Biochemist: The target is a DUF3846 domain-containing protein from Rhodococcus, with this sequence: MKKIRCIVIPADLEVEVDTLEFFEGDLSAMQGLVGGLVQAVDLEQQKATLWFNESGKIEHLPKNQRATMELWSSDSRWRFQDFVAGNAFITGLADEDGASTSVPQELVDLMLSTAKYRAEVTTLNDEDSWSGNNLVFDNYWDASHSVLELASRWQLVKEVRIVAA

The starting minibinder is: GKSKSSFDKVEEVVKDPEFKKGLKEQGVDTDDAFDVMEFILKMLSEVLGISEEEAMKLLSSLSVKEMQKLVKDAMKEYKKNQ

Predicted complex (target, then binder):
């Protein structure tokens, strides 16, 4: 039995994002984290998988602002089209055998051990270049909110990302 | 490496004192590259009668020198219509 690390993102904003370890393949642990059957969406940019309750909207679980922003930041196809309801967690991508892996340490460090953040974007007709502005944030989620607000009003924004400043 | 982005070119163009002053008069934060680019695209769209996507494509095709002339000329025209 292999222990893996995940980042837990509670829907309740009063509860901090943190890490947790559980045994790979322990479906009961995973379902306990989200309060029901799990759904997965890969976050390609971050080389990670986001897990949440597959029926969360039907069950009227509270909207998870932070997980929703993470989904929208990582995948423009989901941006402003859907949201995450209920508690969520992040693991690494599945390995070649389909087993879950630990969340990348780089993402843990970025979300939990970084003092300052910047947001960067790519735009239509300049999709291979990341560009930032002068704003620096003390909080990963404030940076994410800021860049997604920009993306909501500026149609040319293609990809967004949060980086350490 | 990659070619100079439209944002990199705009960063150089904003150094022009006349254009920077015009931006500030329009309420643009000249130290915020997103604010500057967003305004430039809006301005070009209005002055040239094109979409912001078309304006971005235009900027991508220009040298710094060409972009500088375009945005300064567009600012003059933009101010006439305010």

Structural biologist: All structures and binding effects here come from computational prediction, not laboratory measurement.

Biochemist: What happens with F to N at position 7 and D to H at position 32 of the binder?

Structural biologist: That design is predicted to bind far more weakly. F7, in helix 1, lies against the target's T123, S131 and W154, while loop residue D32 hydrogen-bonds to target N133. With both replaced, the binder has no reliable placement. Losing the aromatic ring could be costly, but the two effects cannot be separated.

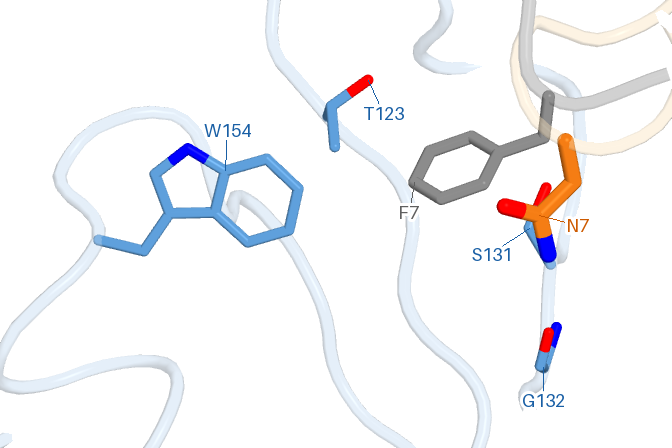
F to N at position 7, overlaid on the earlier pose near target T123, S131, G132 and W154, with the old side chain gray, the new orange and target residues blue. Here and below, any dashes link polar atoms that lie close in one sampled model; the description keeps to bonds found in a majority of the models.

Biochemist: What about S to L at position 6 with E to R at position 52?

Structural biologist: The pair is computed to be strongly unfavorable. S6 makes a backbone hydrogen bond to target D126, and E52, in helix 4, only grazes target W154 and L156. The new binding geometry is uncertain. Leucine may suit an acidic neighbor poorly, though the arginine could also be responsible.

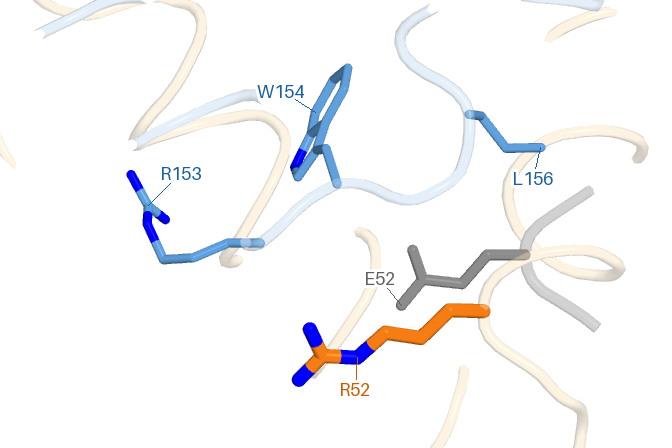
E to R at position 52, with target R153, W154 and L156.

Biochemist: And K to R at position 2?

Structural biologist: Predicted binding is essentially unchanged. Both side chains are positively charged, and neither keeps a lasting contact with the target from this loop. The starting design remains the current lead.

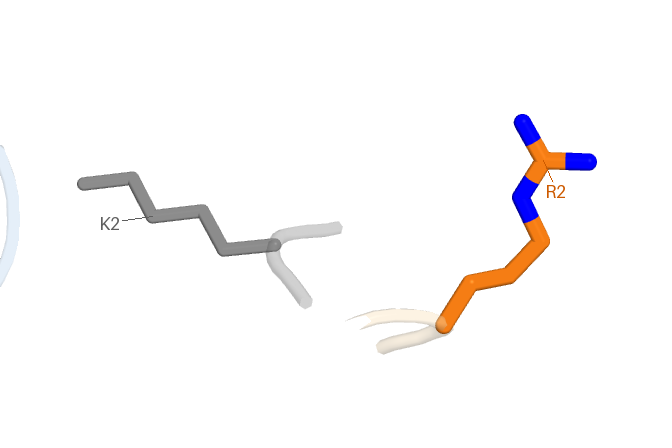
K to R at position 2, with the old binder overlaid on the new pose and no target residue close enough to show.

Biochemist: How does S to K at position 6 fare?

Structural biologist: It is predicted to bind more weakly. In place of serine's backbone bond, lysine forms a salt bridge with target D126 and a hydrogen bond to target T123. However, binder E53 loses touch with target L156, and binder S60 loses its bond to the backbone of target N125. The local gain seems to come at the expense of helix 4.

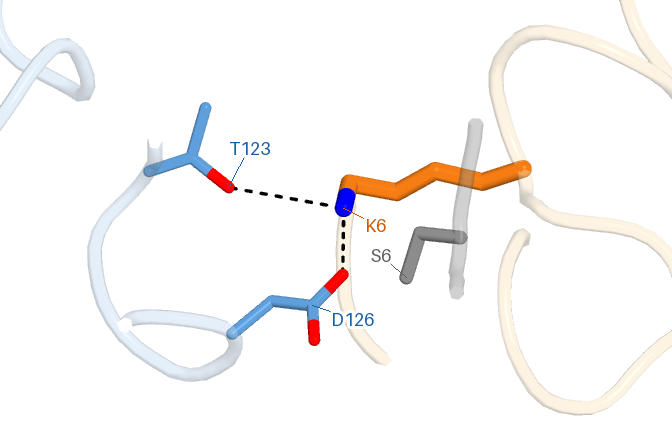
S to K at position 6, with target T123 and D126.

Biochemist: Then S to T at the same position?

Structural biologist: This one is computed to be about neutral. Threonine, also small and hydroxyl-bearing, keeps the backbone bond to target D126 and adds another hydrogen bond to it. The S60 bond to the backbone of target N125 disappears, perhaps cancelling the gain. The current lead keeps serine.

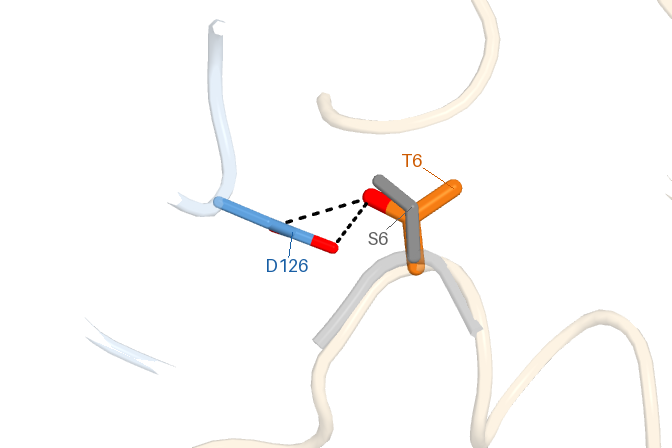
S to T at position 6, with target D126.

Biochemist: What of F to S at position 34 plus K to M at position 57?

Structural biologist: Much weaker binding is predicted. F34, in helix 3, nestles among target V121, S131, G132, N133 and L150, and K57 rests on target N125. The variant finds no dependable pose. Serine is probably too small and polar to cover the F34 site, although a role for the methionine cannot be excluded.

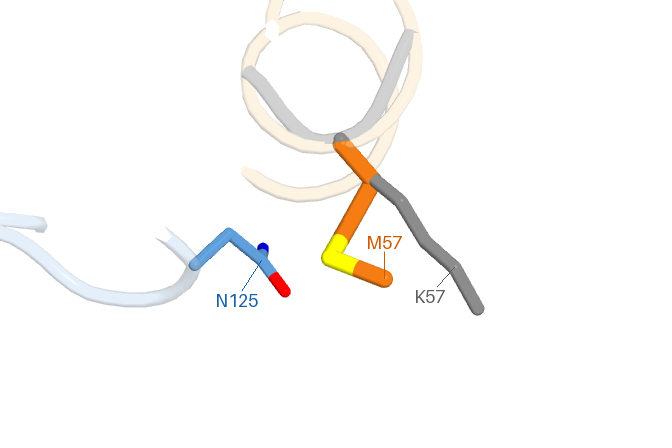
K to M at position 57, overlaid on the earlier pose beside target N125.

Biochemist: How about M to W at position 56?

Structural biologist: The replacement is computed to be highly unfavorable. From helix 4, M56 lightly brushes target residues T123 through D126, as well as L156. With tryptophan, the docking becomes uncertain. A bulky, rigid ring may not fit where flexible methionine does, so light contact need not mean spare room.

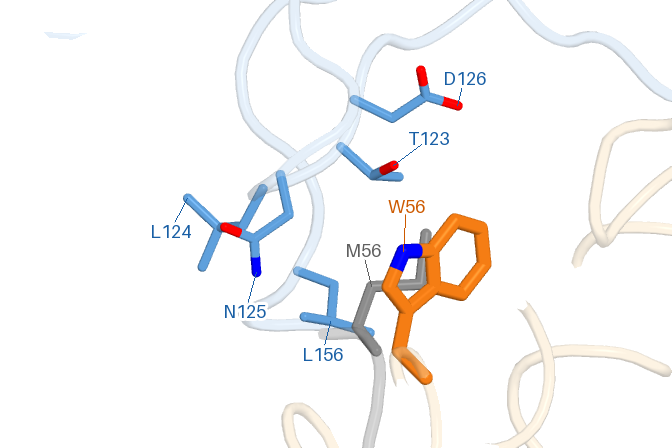
M to W at position 56, with target T123, L124, N125, D126 and L156.

Biochemist: What does E to L at position 53 do?

Structural biologist: The design is predicted to bind more tightly. Glutamate touches target L156, whereas leucine reaches both L156 and L124. A nonpolar side chain plausibly suits these two target leucines better than a charged one. Binder S60 also trades its bond to the backbone of target N125 for one to the side chain. This becomes the current lead.

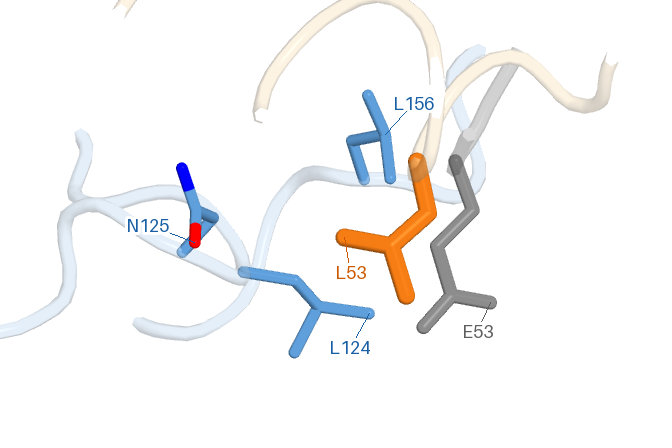
E to L at position 53, with target L124, N125 and L156.

Biochemist: With L53 in place, what about S to V at position 5?

Structural biologist: It is predicted to bind far more weakly than the current lead. S5 sits in the loop before helix 1 and only skims target D126 and S129, yet the valine variant cannot be placed with confidence. Such faint contacts do not explain so large an effect.

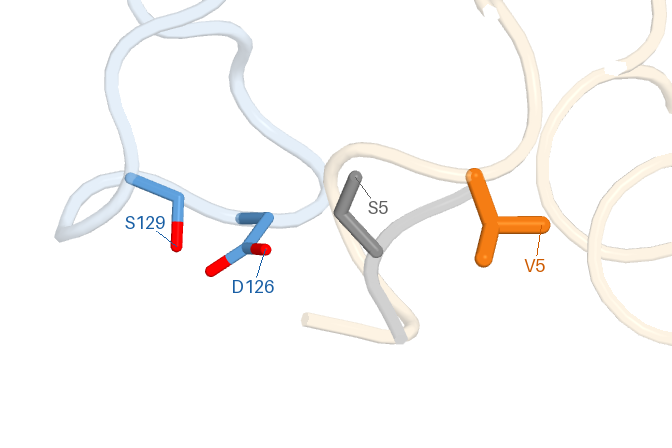
S to V at position 5, with target D126 and S129.

Biochemist: And S to K at position 6 together with E to L at position 38?

Structural biologist: That combination is computed to be unfavorable. Lysine turns a faint contact with target D126 into a salt bridge. In helix 3, L38 still touches target W154 but loses glutamate's salt bridge to target R153, which binder D35 now engages. Binder E11 and L53 gain contacts, while binder D31, D32 and F34 lose some with target N134, N133 and S131, respectively. K6 alone also weakens predicted binding, so L38 need not be the cause.

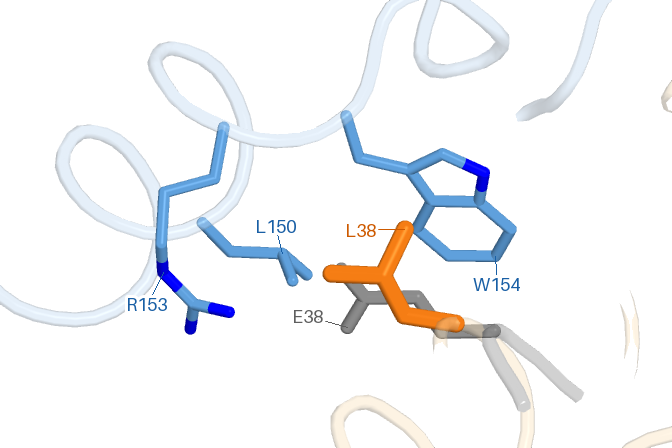
E to L at position 38, with target L150, R153 and W154.

Biochemist: What comes of L to E at position 41 and E to K at position 52?

Structural biologist: Tighter binding is predicted. L41, in helix 3, leans on target W154, whereas glutamate hydrogen-bonds to it, presumably through the indole NH. K52 has no persistent target contact, unlike the lightly touching E52. Binder F7 shifts from target W154 to T123, F34 gains W154, and S6 gains a hydrogen bond to target D126, while L53 lets go of target L156. The E41 bond is an appealing explanation, but neither replacement is isolated. Both enter the current lead.

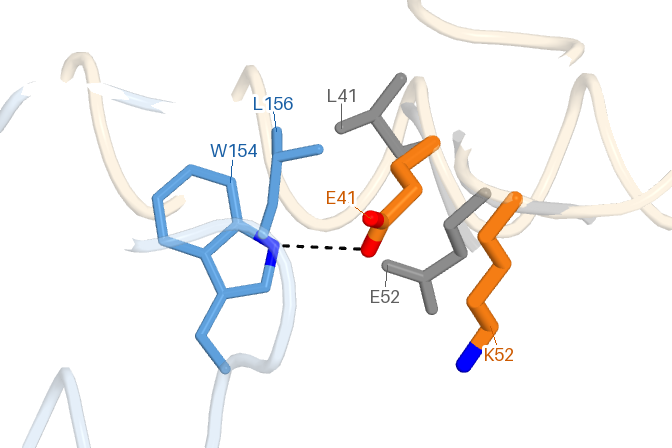
L to E at position 41 and E to K at position 52, with target W154 and L156.

Biochemist: How does M to V at position 37 compare?

Structural biologist: It is computed to be strongly unfavorable. M37 presses against target W154, and without it no convincing arrangement emerges. Valine is shorter, branched near the backbone and less suited to helices, so it may miss the ring or unsettle helix 3.

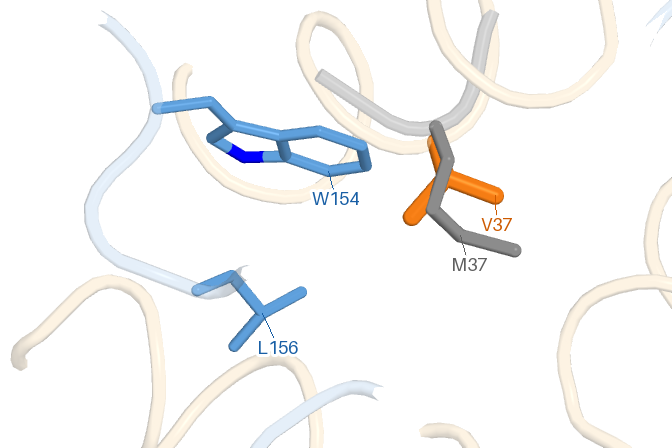
M to V at position 37, overlaid on the earlier pose beside target W154 and L156.

Biochemist: What about E to L at position 41, with K to D at position 76?

Structural biologist: This design is predicted to bind much more weakly. Leucine swaps the hydrogen bond to target W154 for nonpolar contact. Binder F7 returns from target T123 to W154, and L53 regains target L156. M56 gains target T123 but loses a backbone bond to target N125, and S6 loses its own to target D126. That supports a role for E41, although the charge reversal at position 76, away from the target in helix 5, could also matter.

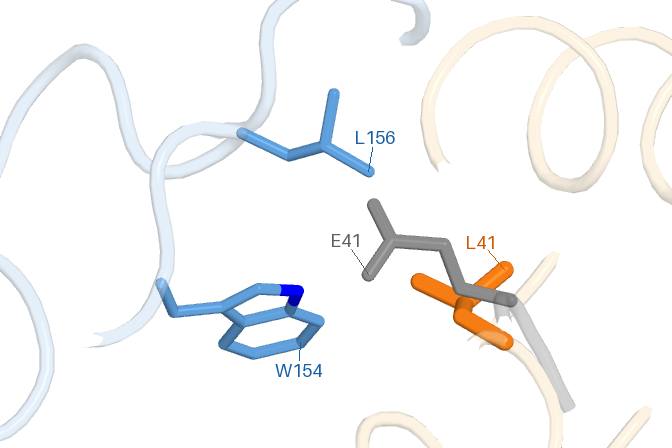
E to L at position 41, with target W154 and L156.

Biochemist: And E to F at position 38 with L to I at position 53?

Structural biologist: Predicted binding stays about the same. Isoleucine keeps leucine's contact with target L124, and F38 touches target W154 while giving up the salt bridge to target R153. That bridge therefore looks dispensable here, unless the two replacements offset each other. The current lead stands.

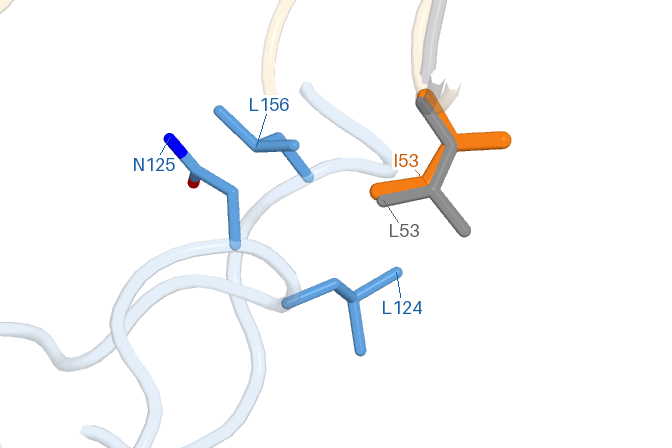
L to I at position 53, with target L124, N125 and L156.

Biochemist: What happens with D to Y at position 32 and E to Q at position 41?

Structural biologist: Together they are computed to be very unfavorable. D32 hydrogen-bonds to target N133 and E41 to target W154, and replacing both leaves the pose unresolved. Tyrosine may crowd the loop, and neutral glutamine may be a poorer acceptor than glutamate. Either could account for the result.

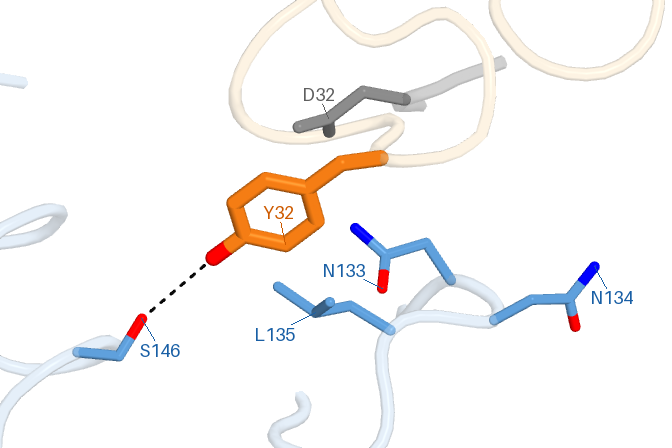
D to Y at position 32, with target N133, N134, L135 and S146.

Biochemist: How about A to Q at position 33 and F to L at position 34?

Structural biologist: The design is predicted to bind far more weakly. A33 just brushes target G132 and N133, while F34 spans those two plus target V121, S131, L150 and W154. The variant has no trustworthy placement. Leucine may lack the ring's broad surface, or glutamine may be too large for its spot.

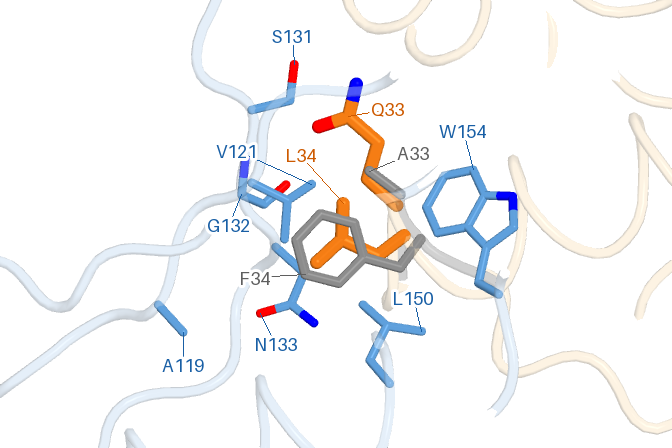
F to L at position 34 and A to Q at position 33, with target A119, V121, S131, G132, N133, L150 and W154.

Biochemist: Which design comes out best overall?

Structural biologist: The one with E to L at position 53, L to E at position 41 and E to K at position 52. It is predicted to bind far more tightly than the start, with a confidently modelled interface. Its sequence is: GKSKSSFDKVEEVVKDPEFKKGLKEQGVDTDDAFDVMEFIEKMLSEVLGISKLEAMKLLSSLSVKEMQKLVKDAMKEYKKNQ

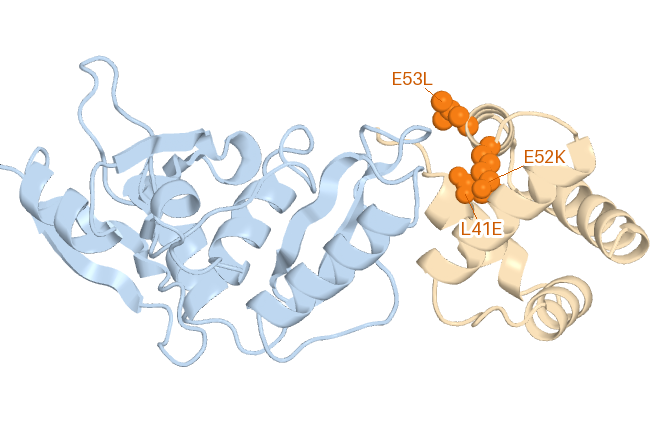
The whole final complex, with the target pale blue, the binder pale orange and side chains that differ from the start as orange spheres.

Biochemist: So what does this target want from a binder?

Structural biologist: The predictions favor surrounding target W154 with an aromatic F34, a long nonpolar M37 and a hydrogen-bonding E41, with F34 also covering the patch around target V121 and L150. Position 38 appears more flexible. Against target L124, they favor leucine, or perhaps isoleucine, at position 53, while M56 and S60 engage target N125. Serine or threonine at position 6 suits target D126, F7 covers target T123 and S131, and D31 and D32 bond to target N134 and N133.

They disfavor valine at positions 5 and 37, lysine at 6 and tryptophan at 56. Keeping F7, D32, F34 and E41 also looks prudent, though the evidence for each comes from paired replacements.